Mutating an antibody Fv against a LysR family protein

The target was a regulatory helix-turn-helix protein of the LysR family, from Variovorax sp. 770b2.

Target sequence: MRLTFQDIDHFLALSDARSRHEAAASLGMTPSALSRVVQRVEAEFGLVLFVRHARALSMTKEGERLAFALRQMSTGYAVATGVIARLRGDCEGRRDAKQLRGIGNLRNAPILQRTGP

The starting Fv, a heavy chain (HC) and a light chain (LC) variable domain: VH: QVQLVQSGAEVKKPGASVKVSCRASGYTDDRSISSWVRQAPGQGLEWMGWISSYLDLTDYSQKLQGRVTMTTDTSTNTVYMELRTLQSDDTAVYYCARTLSPGGTFPFYYGLDVWGQGTTVTVSS VL: DVVMTQSPLSLPVTLGQPASISCRSSQSLDLGYGKNALNWFQQGPGQSPRRLIYKVSNRDSGVPDRFSGSGSGTDFTLKISRVEAEDVGVYYCMQVAIMPFTFGGGTKVEIK

In silico complex, binder last:
Amino acid sequence: MRLTFQDIDHFLALSDARSRHEAAASLGMTPSALSRVVQRVEAEFGLVLFVRHARALSMTKEGERLAFALRQMSTGYAVATGVIARLRGDCEGRRDAKQLRGIGNLRNAPILQRTGP
Amino acid sequence: QVQLVQSGAEVKKPGASVKVSCRASGYTDDRSISSWVRQAPGQGLEWMGWISSYLDLTDYSQKLQGRVTMTTDTSTNTVYMELRTLQSDDTAVYYCARTLSPGGTFPFYYGLDVWGQGTTVTVSS
Amino acid sequence: DVVMTQSPLSLPVTLGQPASISCRSSQSLDLGYGKNALNWFQQGPGQSPRRLIYKVSNRDSGVPDRFSGSGSGTDFTLKISRVEAEDVGVYYCMQVAIMPFTFGGGTKVEIK
């Protein structure tokens, strides 16, 4: 797959919006930039994901199935980025100590069990 | 307007199977997603899974994977949930619930807007 | 699995007074495009559950305006501005962001 996770997030924002303009506005992009993301995704998968010439934004059945699958992947990515941010905070807190070699215990951290208020 | 009517109560022995039906009446929307939720006596709600004939997708909770099958009959607007290899801790009220049609929006934002009356399944030796 | 923690587990209230129910998720439900897929349900004694609120703050048709929802990320709240006798029952939050979908443990609202 030649798409980035950002491209997938942009596609999913379009799948959640009532119009391309609404999706683009929520992402701080132009509608033409977002349309290029749609074209790249459709070309990469060889699928028509949006109804052509529709006045309102609407997805094909294939588009809805793909959006469902990609949302699960995007959720996993968001969880992972949250874990990375927490781990970077832990490393920053330990840099002032002479224990930098102990920081390599990332696999001992219960990533999915991070429970901080 | 939309009503979900479930099949009647069932008493089963451990090791048996049960198949609960859920029929939609009134307004029909073939793009609906059907979910199943169960509630053991005195306990909270547990999501079991969902099925959409329109999306040709089914997903089950991992705890029930391999024991549950959900199917649809679109000609009668009926969804079925079959739970196999029953154990005593499968004793519960089983609810079907509709999830709003996914017309360009992620359907789970609008999940479980209409519920059936529930079907009591008792598993006892 | 995302653990949904409700508090309090039991909420005795005086008629006409406000009530507040907290729901906290073990993982953020903010999916990076401002979506928080959290719903609220009410189950009266001997009844099927009924959806009150979807997508954090949107009331279902026929739900009185004394019910309101708010929150984001990991912290969500259901408020009843003035409790009425018909509001007794168990209230559940449910996250529909991350499979498997999970309910909170419930908050029993009763009149004292």

The site was mostly helical, taking in target residues from D9 to D16, L27, and a stretch from K61 to V79, along with loop residues M59 and T60. Numbering ran sequentially along each chain, not by an antibody scheme. All structures and binding outcomes here were computed, not measured. In each round a script mutated the best design so far, the baseline.

Round 1. The first mutation was Y to F at HC position 109, in CDR-H3, and predicted binding was on a par with the baseline. The change removed a hydroxyl and kept the ring. Neither the starting Fv nor the variant could be placed reliably on the target, so there were no contacts to compare.

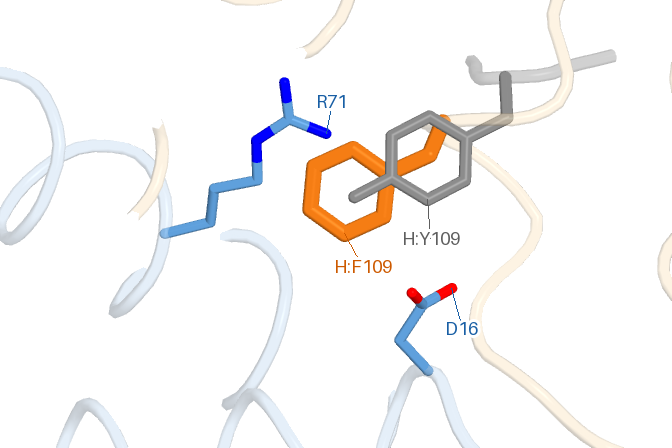
HC Y to F at position 109, with the old side chain in gray, the new one in orange, and target D16 and R71 in blue. Each close-up shows one of several predicted models, with close polar atoms joined by dashes; a bond that most other predictions lack is treated as absent in the text.

Round 2. For G to K at HC position 103, the predicted effect on binding was null. The lysine brought a long, charged side chain into CDR-H3 but found no consistent partner on the target, which may be why it added nothing.

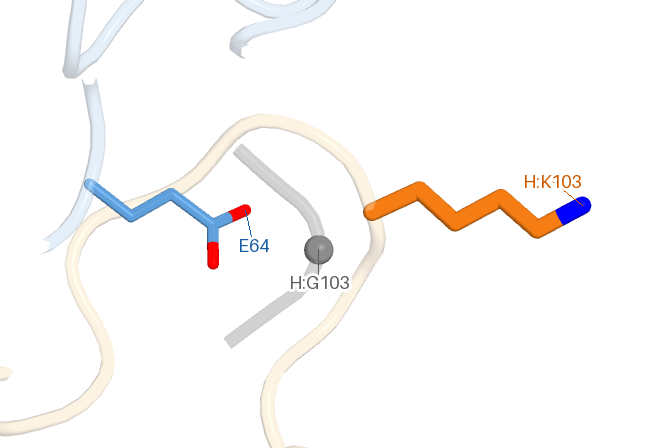
HC G to K at position 103, with target E64.

Round 3. Y to M at HC position 54, with L to I at LC position 31, was predicted to bind more loosely than the baseline. CDR-H2 lost an aromatic ring, and a branch point in CDR-L1 moved closer to the backbone. Without a dependable pose, contacts could not explain the loss.

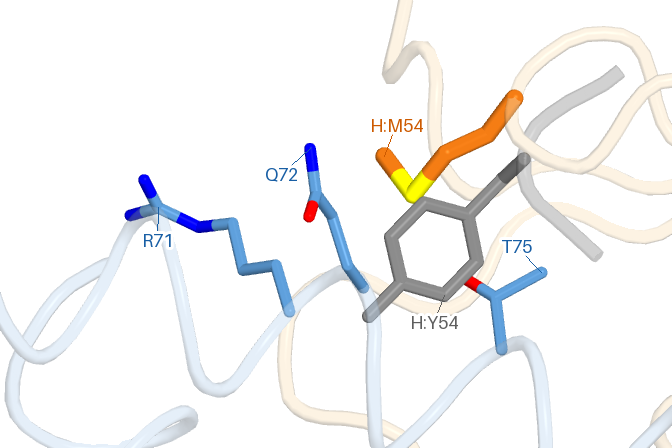
HC Y to M at position 54, with the old binder laid onto the new pose and target R71, Q72 and T75 drawn.

Round 4. F to S at HC position 106 was examined with A to T at LC position 97, and the computed result was parity. The CDR-H3 serine lay against target D16, while the CDR-L3 threonine only grazed target T75. These small polar side chains brought no net benefit and were not kept.

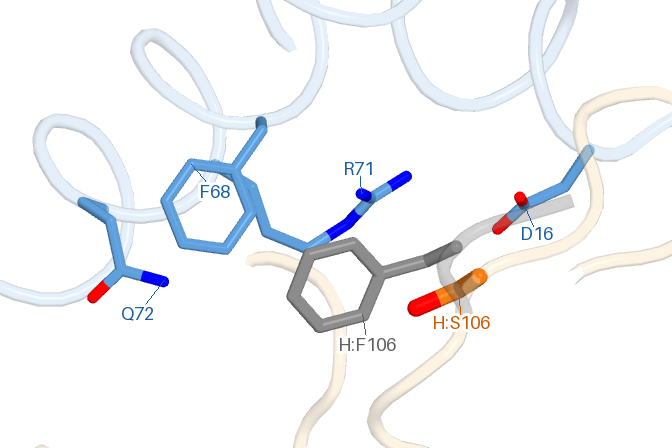
HC F to S at position 106, with target D16, F68, R71 and Q72.

Round 5. M to L at LC position 99, in CDR-L3, had a neutral effect on modelled binding. The leucine rested on target Q72, but exchanging one medium-sized hydrophobic residue for another apparently mattered little there.

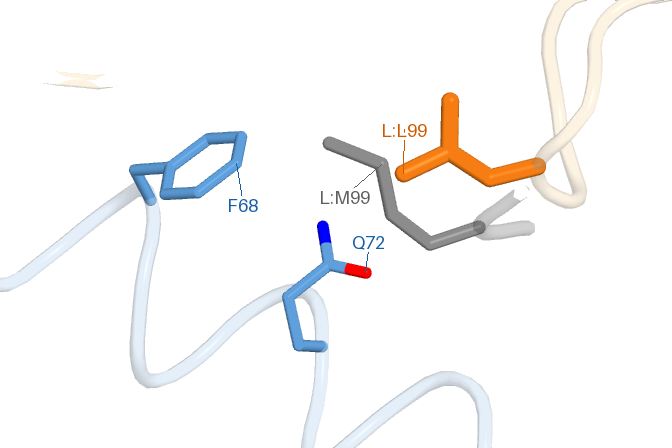
LC M to L at position 99, with target F68 and Q72.

Round 6. Y to H at HC position 109, with Y to R at LC position 33, was indistinguishable from the baseline in the prediction. CDR-H3 received a smaller polar ring and CDR-L1 a positive charge, but the placement remained too uncertain to interpret either.

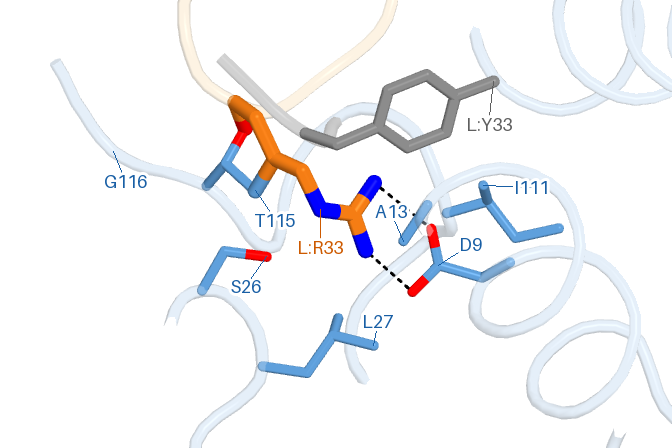
LC Y to R at position 33, with target residues including D9, A13, S26 and L27.

Round 7. D to E at HC position 56, F to Y at HC position 108 and Y to L at LC position 33 together left predicted binding level. They lengthened an acid in CDR-H2, added a hydroxyl in CDR-H3 and removed a ring from CDR-L1. No trustworthy pose emerged, and the starting Fv remained the baseline.

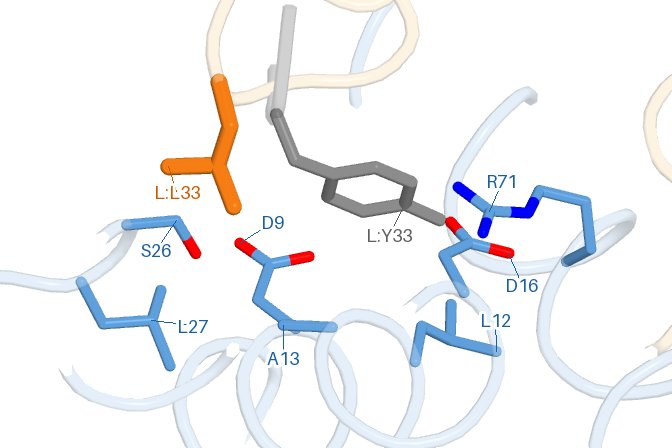
LC Y to L at position 33, with target residues including D9, L12, A13 and D16.

Round 8. For D to E at LC position 30 with A to F at LC position 97, the predicted effect was favorable, and both were carried forward. The Fv now had a defined pose, with LC F97 against target T75 and V79, while LC E30 made no persistent contact. A large ring plausibly covered this fairly nonpolar patch of helix better than alanine could, or than threonine had in round 4. Neither mutation was tested alone here, however, so the gain belonged to the pair.

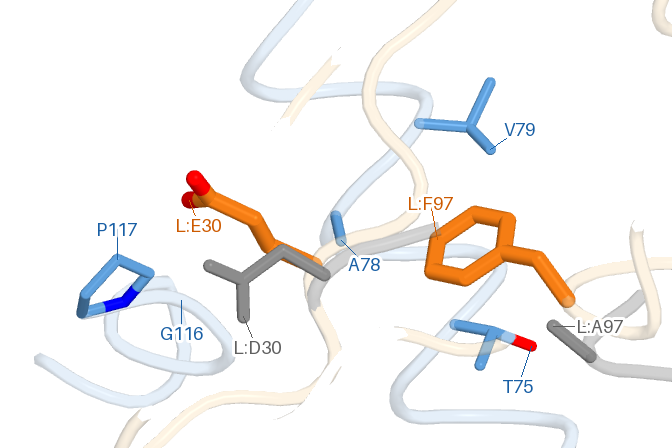
LC A to F at position 97 and D to E at position 30, with target T75, A78, V79, G116 and P117.

Round 9. Y to D at HC position 54, with T to E at HC position 105, was expected to bind more weakly than the baseline. HC Y54 had lain against target K61 and E64, and HC T105 had brushed target S15 and D16; the variant had no reliable pose. Placing carboxylates near the acidic E64 and D16 may have been repulsive, and losing the ring's packing may also have hurt.

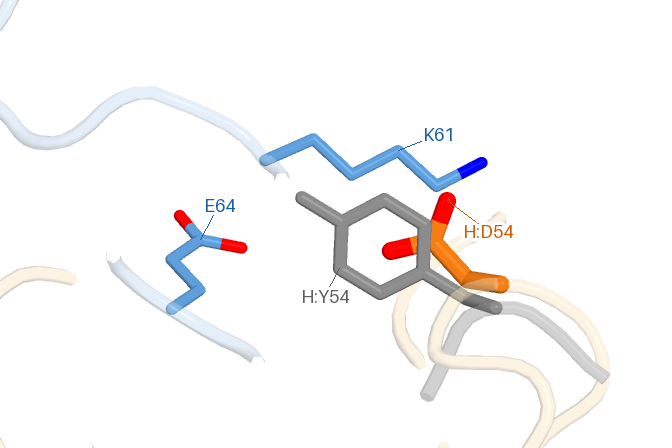
HC Y to D at position 54, with target K61 and E64.

Round 10. Y to L at LC position 33 was examined alone, and predicted binding matched the baseline. The tyrosine had hydrogen-bonded to target D9 and packed against D9, A13 and L27. Leucine kept only L27, and the pose shifted. The lost contacts carried no evident cost, perhaps because the shift compensated, and tyrosine stayed.

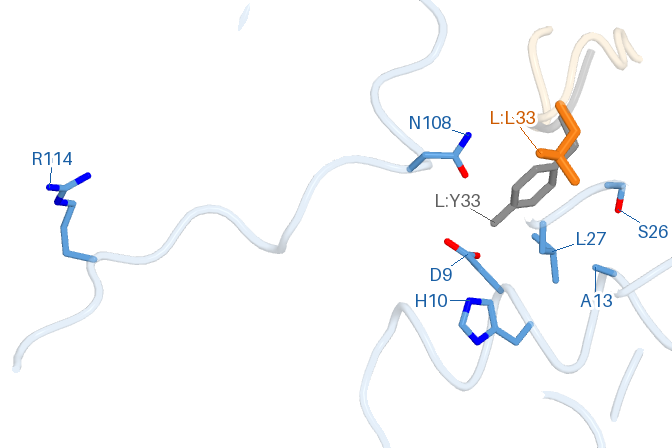
LC Y to L at position 33, with target residues including D9, H10, A13 and L27.

Round 11. M to Q at LC position 99 had no appreciable effect on computed binding. Methionine had skimmed target Q72, and glutamine touched F68 and Q72 just as lightly, consistent with a tolerant edge position. New hydrogen bonds joined the HC P102 backbone to target R18 and the HC T105 backbone to that of target S15, without a net gain.

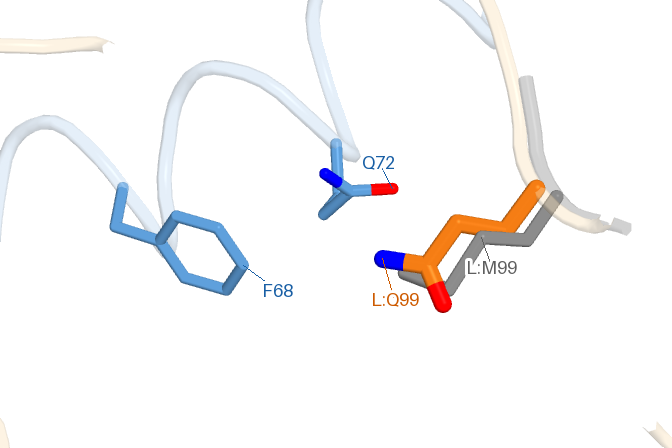
LC M to Q at position 99, with target F68 and Q72.

Round 12. Y to I at HC position 54, F to L at HC position 106 and F to L at LC position 97 gave a variant predicted to be far looser than the baseline. HC Y54 had covered target K61 and E64, HC F106 target F68 and R71, and LC F97 target T75 and V79. With all three rings replaced by smaller aliphatic groups, no dependable pose remained. Thinning several packing patches at once was a likely cause, though their shares could not be separated.

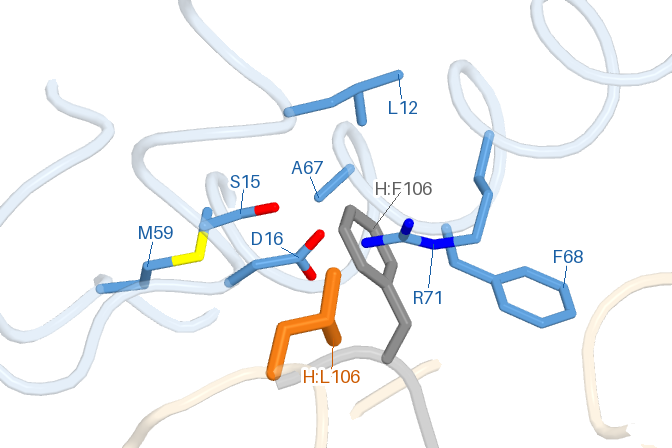
HC F to L at position 106, with target residues including S15, A67, F68 and R71.

Round 13. E to R at LC position 30 produced a large gain in predicted binding and became the baseline. Glutamate had made no lasting contact and arginine only grazed target A78, so direct contact hardly explained the result. The pose shifted, though. LC Y33 left target L27 and gave up its hydrogen bond to D9, instead packing against L12 and hydrogen-bonding to D16. HC F106 also gained a main-chain hydrogen bond with target S15. The charge reversal seemed to act by reseating the Fv.

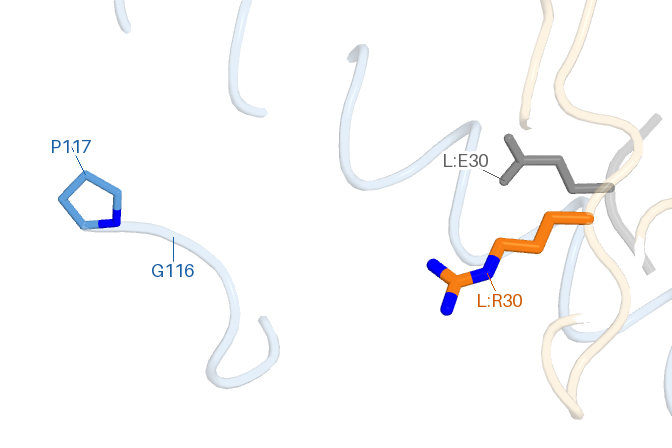
LC E to R at position 30, with target G116 and P117.

Round 14. For T to V at HC position 105, the modelled effect on binding was null. Replacing the hydroxyl with a methyl turned light touches on target S15 and A17 into packing against target S15, A17 and L57. Meanwhile HC F106 lost its packing on target A67 and R71, as did LC L31 on R71. The changes may have cancelled, and threonine stayed.

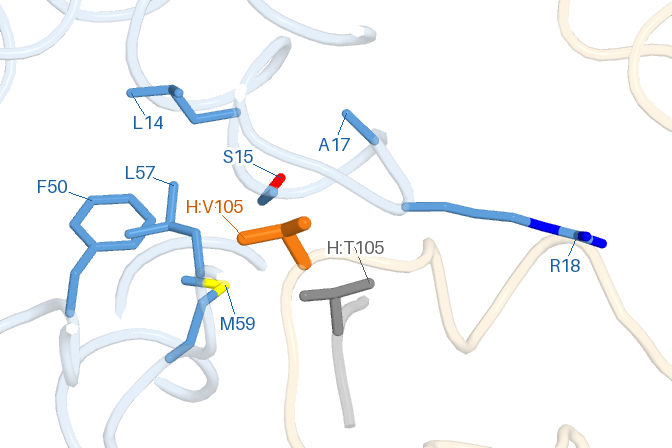
HC T to V at position 105, with target residues including S15, A17 and L57.

Round 15. Three HC mutations, G to T at position 104, F to L at position 106 and Y to F at position 109, were together predicted to bind more tightly and were carried forward. HC T104 brushed target S15 as well as M59 and E64, which glycine had already touched. HC F106 had packed against target A67, F68 and R71 and bonded to the S15 backbone, whereas leucine merely grazed S15. HC Y109 had packed against target D16 and R71 and hydrogen-bonded to R71, whereas phenylalanine touched both lightly. These thinner contacts did not explain the gain. Threonine might have stiffened CDR-H3, but no single mutation could be credited.

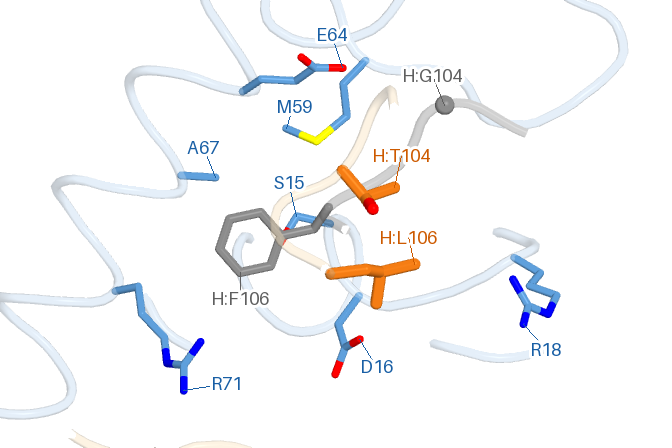
HC F to L at position 106 and G to T at position 104, with target residues including S15, M59, E64 and R71.

Round 16. R to E at LC position 30 resulted in a large predicted loss, and arginine stayed. The glancing contact with target A78 disappeared. LC Y33 lost its packing on target L12 and D16 and its hydrogen bond to D16, returning to L27, and a new salt bridge from LC K35 to target D16 did not make up the difference. This mirrored round 13 and supported the inference that position 30 influenced where CDR-L1 sat.

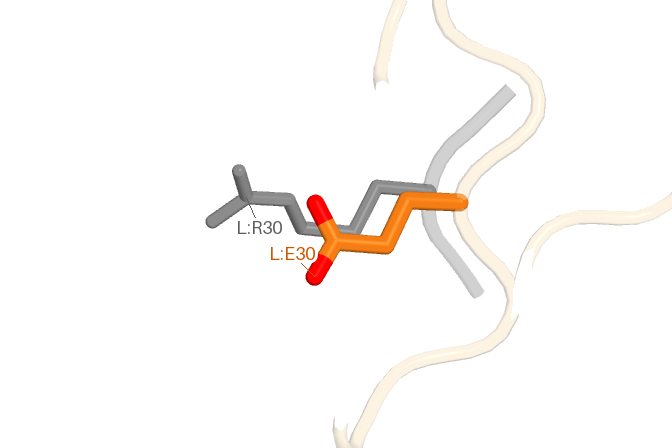
LC R to E at position 30, with no target residue near enough to draw.

Round 17. For T to V at HC position 105 with L to M at HC position 112, the predicted effect was neutral, and the baseline stood. Where threonine had skimmed target S15, valine packed against it and made a main-chain hydrogen bond. HC R31 also gained a hydrogen bond to the target M59 backbone, while neither residue at CDR-H3 position 112 engaged the target consistently. As in round 14, closer contact at position 105 brought no overall benefit.

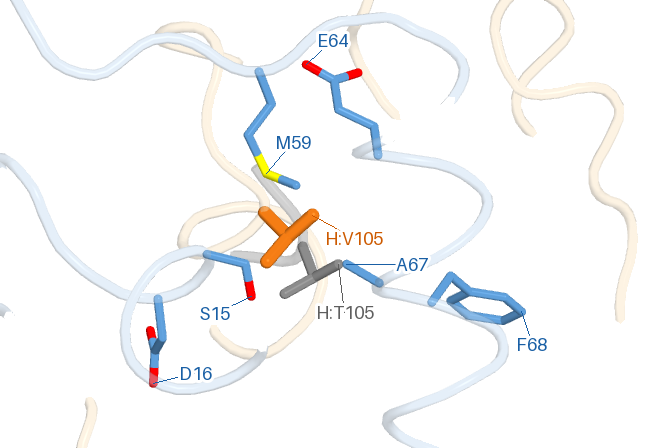
HC T to V at position 105, with target residues including S15, D16 and M59.

The best design came from round 15. It carried HC T104, L106 and F109 with LC R30 and F97, and was predicted to bind far better than the start, with moderate confidence in its interface.

Final sequence: VH: QVQLVQSGAEVKKPGASVKVSCRASGYTDDRSISSWVRQAPGQGLEWMGWISSYLDLTDYSQKLQGRVTMTTDTSTNTVYMELRTLQSDDTAVYYCARTLSPGTTLPFFYGLDVWGQGTTVTVSS VL: DVVMTQSPLSLPVTLGQPASISCRSSQSLRLGYGKNALNWFQQGPGQSPRRLIYKVSNRDSGVPDRFSGSGSGTDFTLKISRVEAEDVGVYYCMQVFIMPFTFGGGTKVEIK

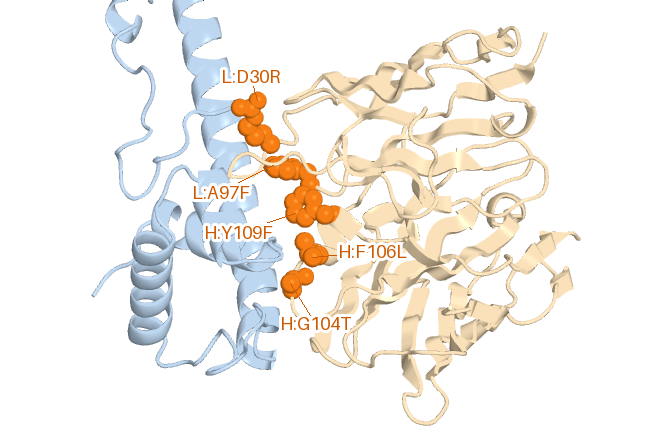
The whole final complex, with the target in pale blue, the binder in pale orange and side chains that differ from the start as orange spheres.

Overall, the predictions favored aromatic and hydrophobic packing along the target's K61 to V79 stretch. HC Y54 and L55 covered the region of target K61, E64 and R65, with Y54 adding hydrogen bonds and HC R31 a salt bridge to E64. HC W50, L57 and F108 gathered around target F68, while target R71 met HC F108 and the backbone of LC V96. LC F97 lay on target T75 and A78. On the other helix, LC Y33 packed against target L12, A13 and D16, and that aspartate took a hydrogen bond from Y33 and a salt bridge from LC K55. Many of these binder positions were never varied, so their roles rested on the model alone.

The clearest predicted preference was for arginine over glutamate at LC position 30, isolated in both directions despite little direct contact. Combined mutations pointed less firmly to tyrosine at HC position 54, phenylalanine at LC position 97, and HC T104, L106 and F109 as a set. LC position 99 tolerated leucine or glutamine, and HC position 105 tolerated valine. The predictions argued against glutamate at LC position 30, adding acids together near target E64 and D16, and stripping several interface rings at once.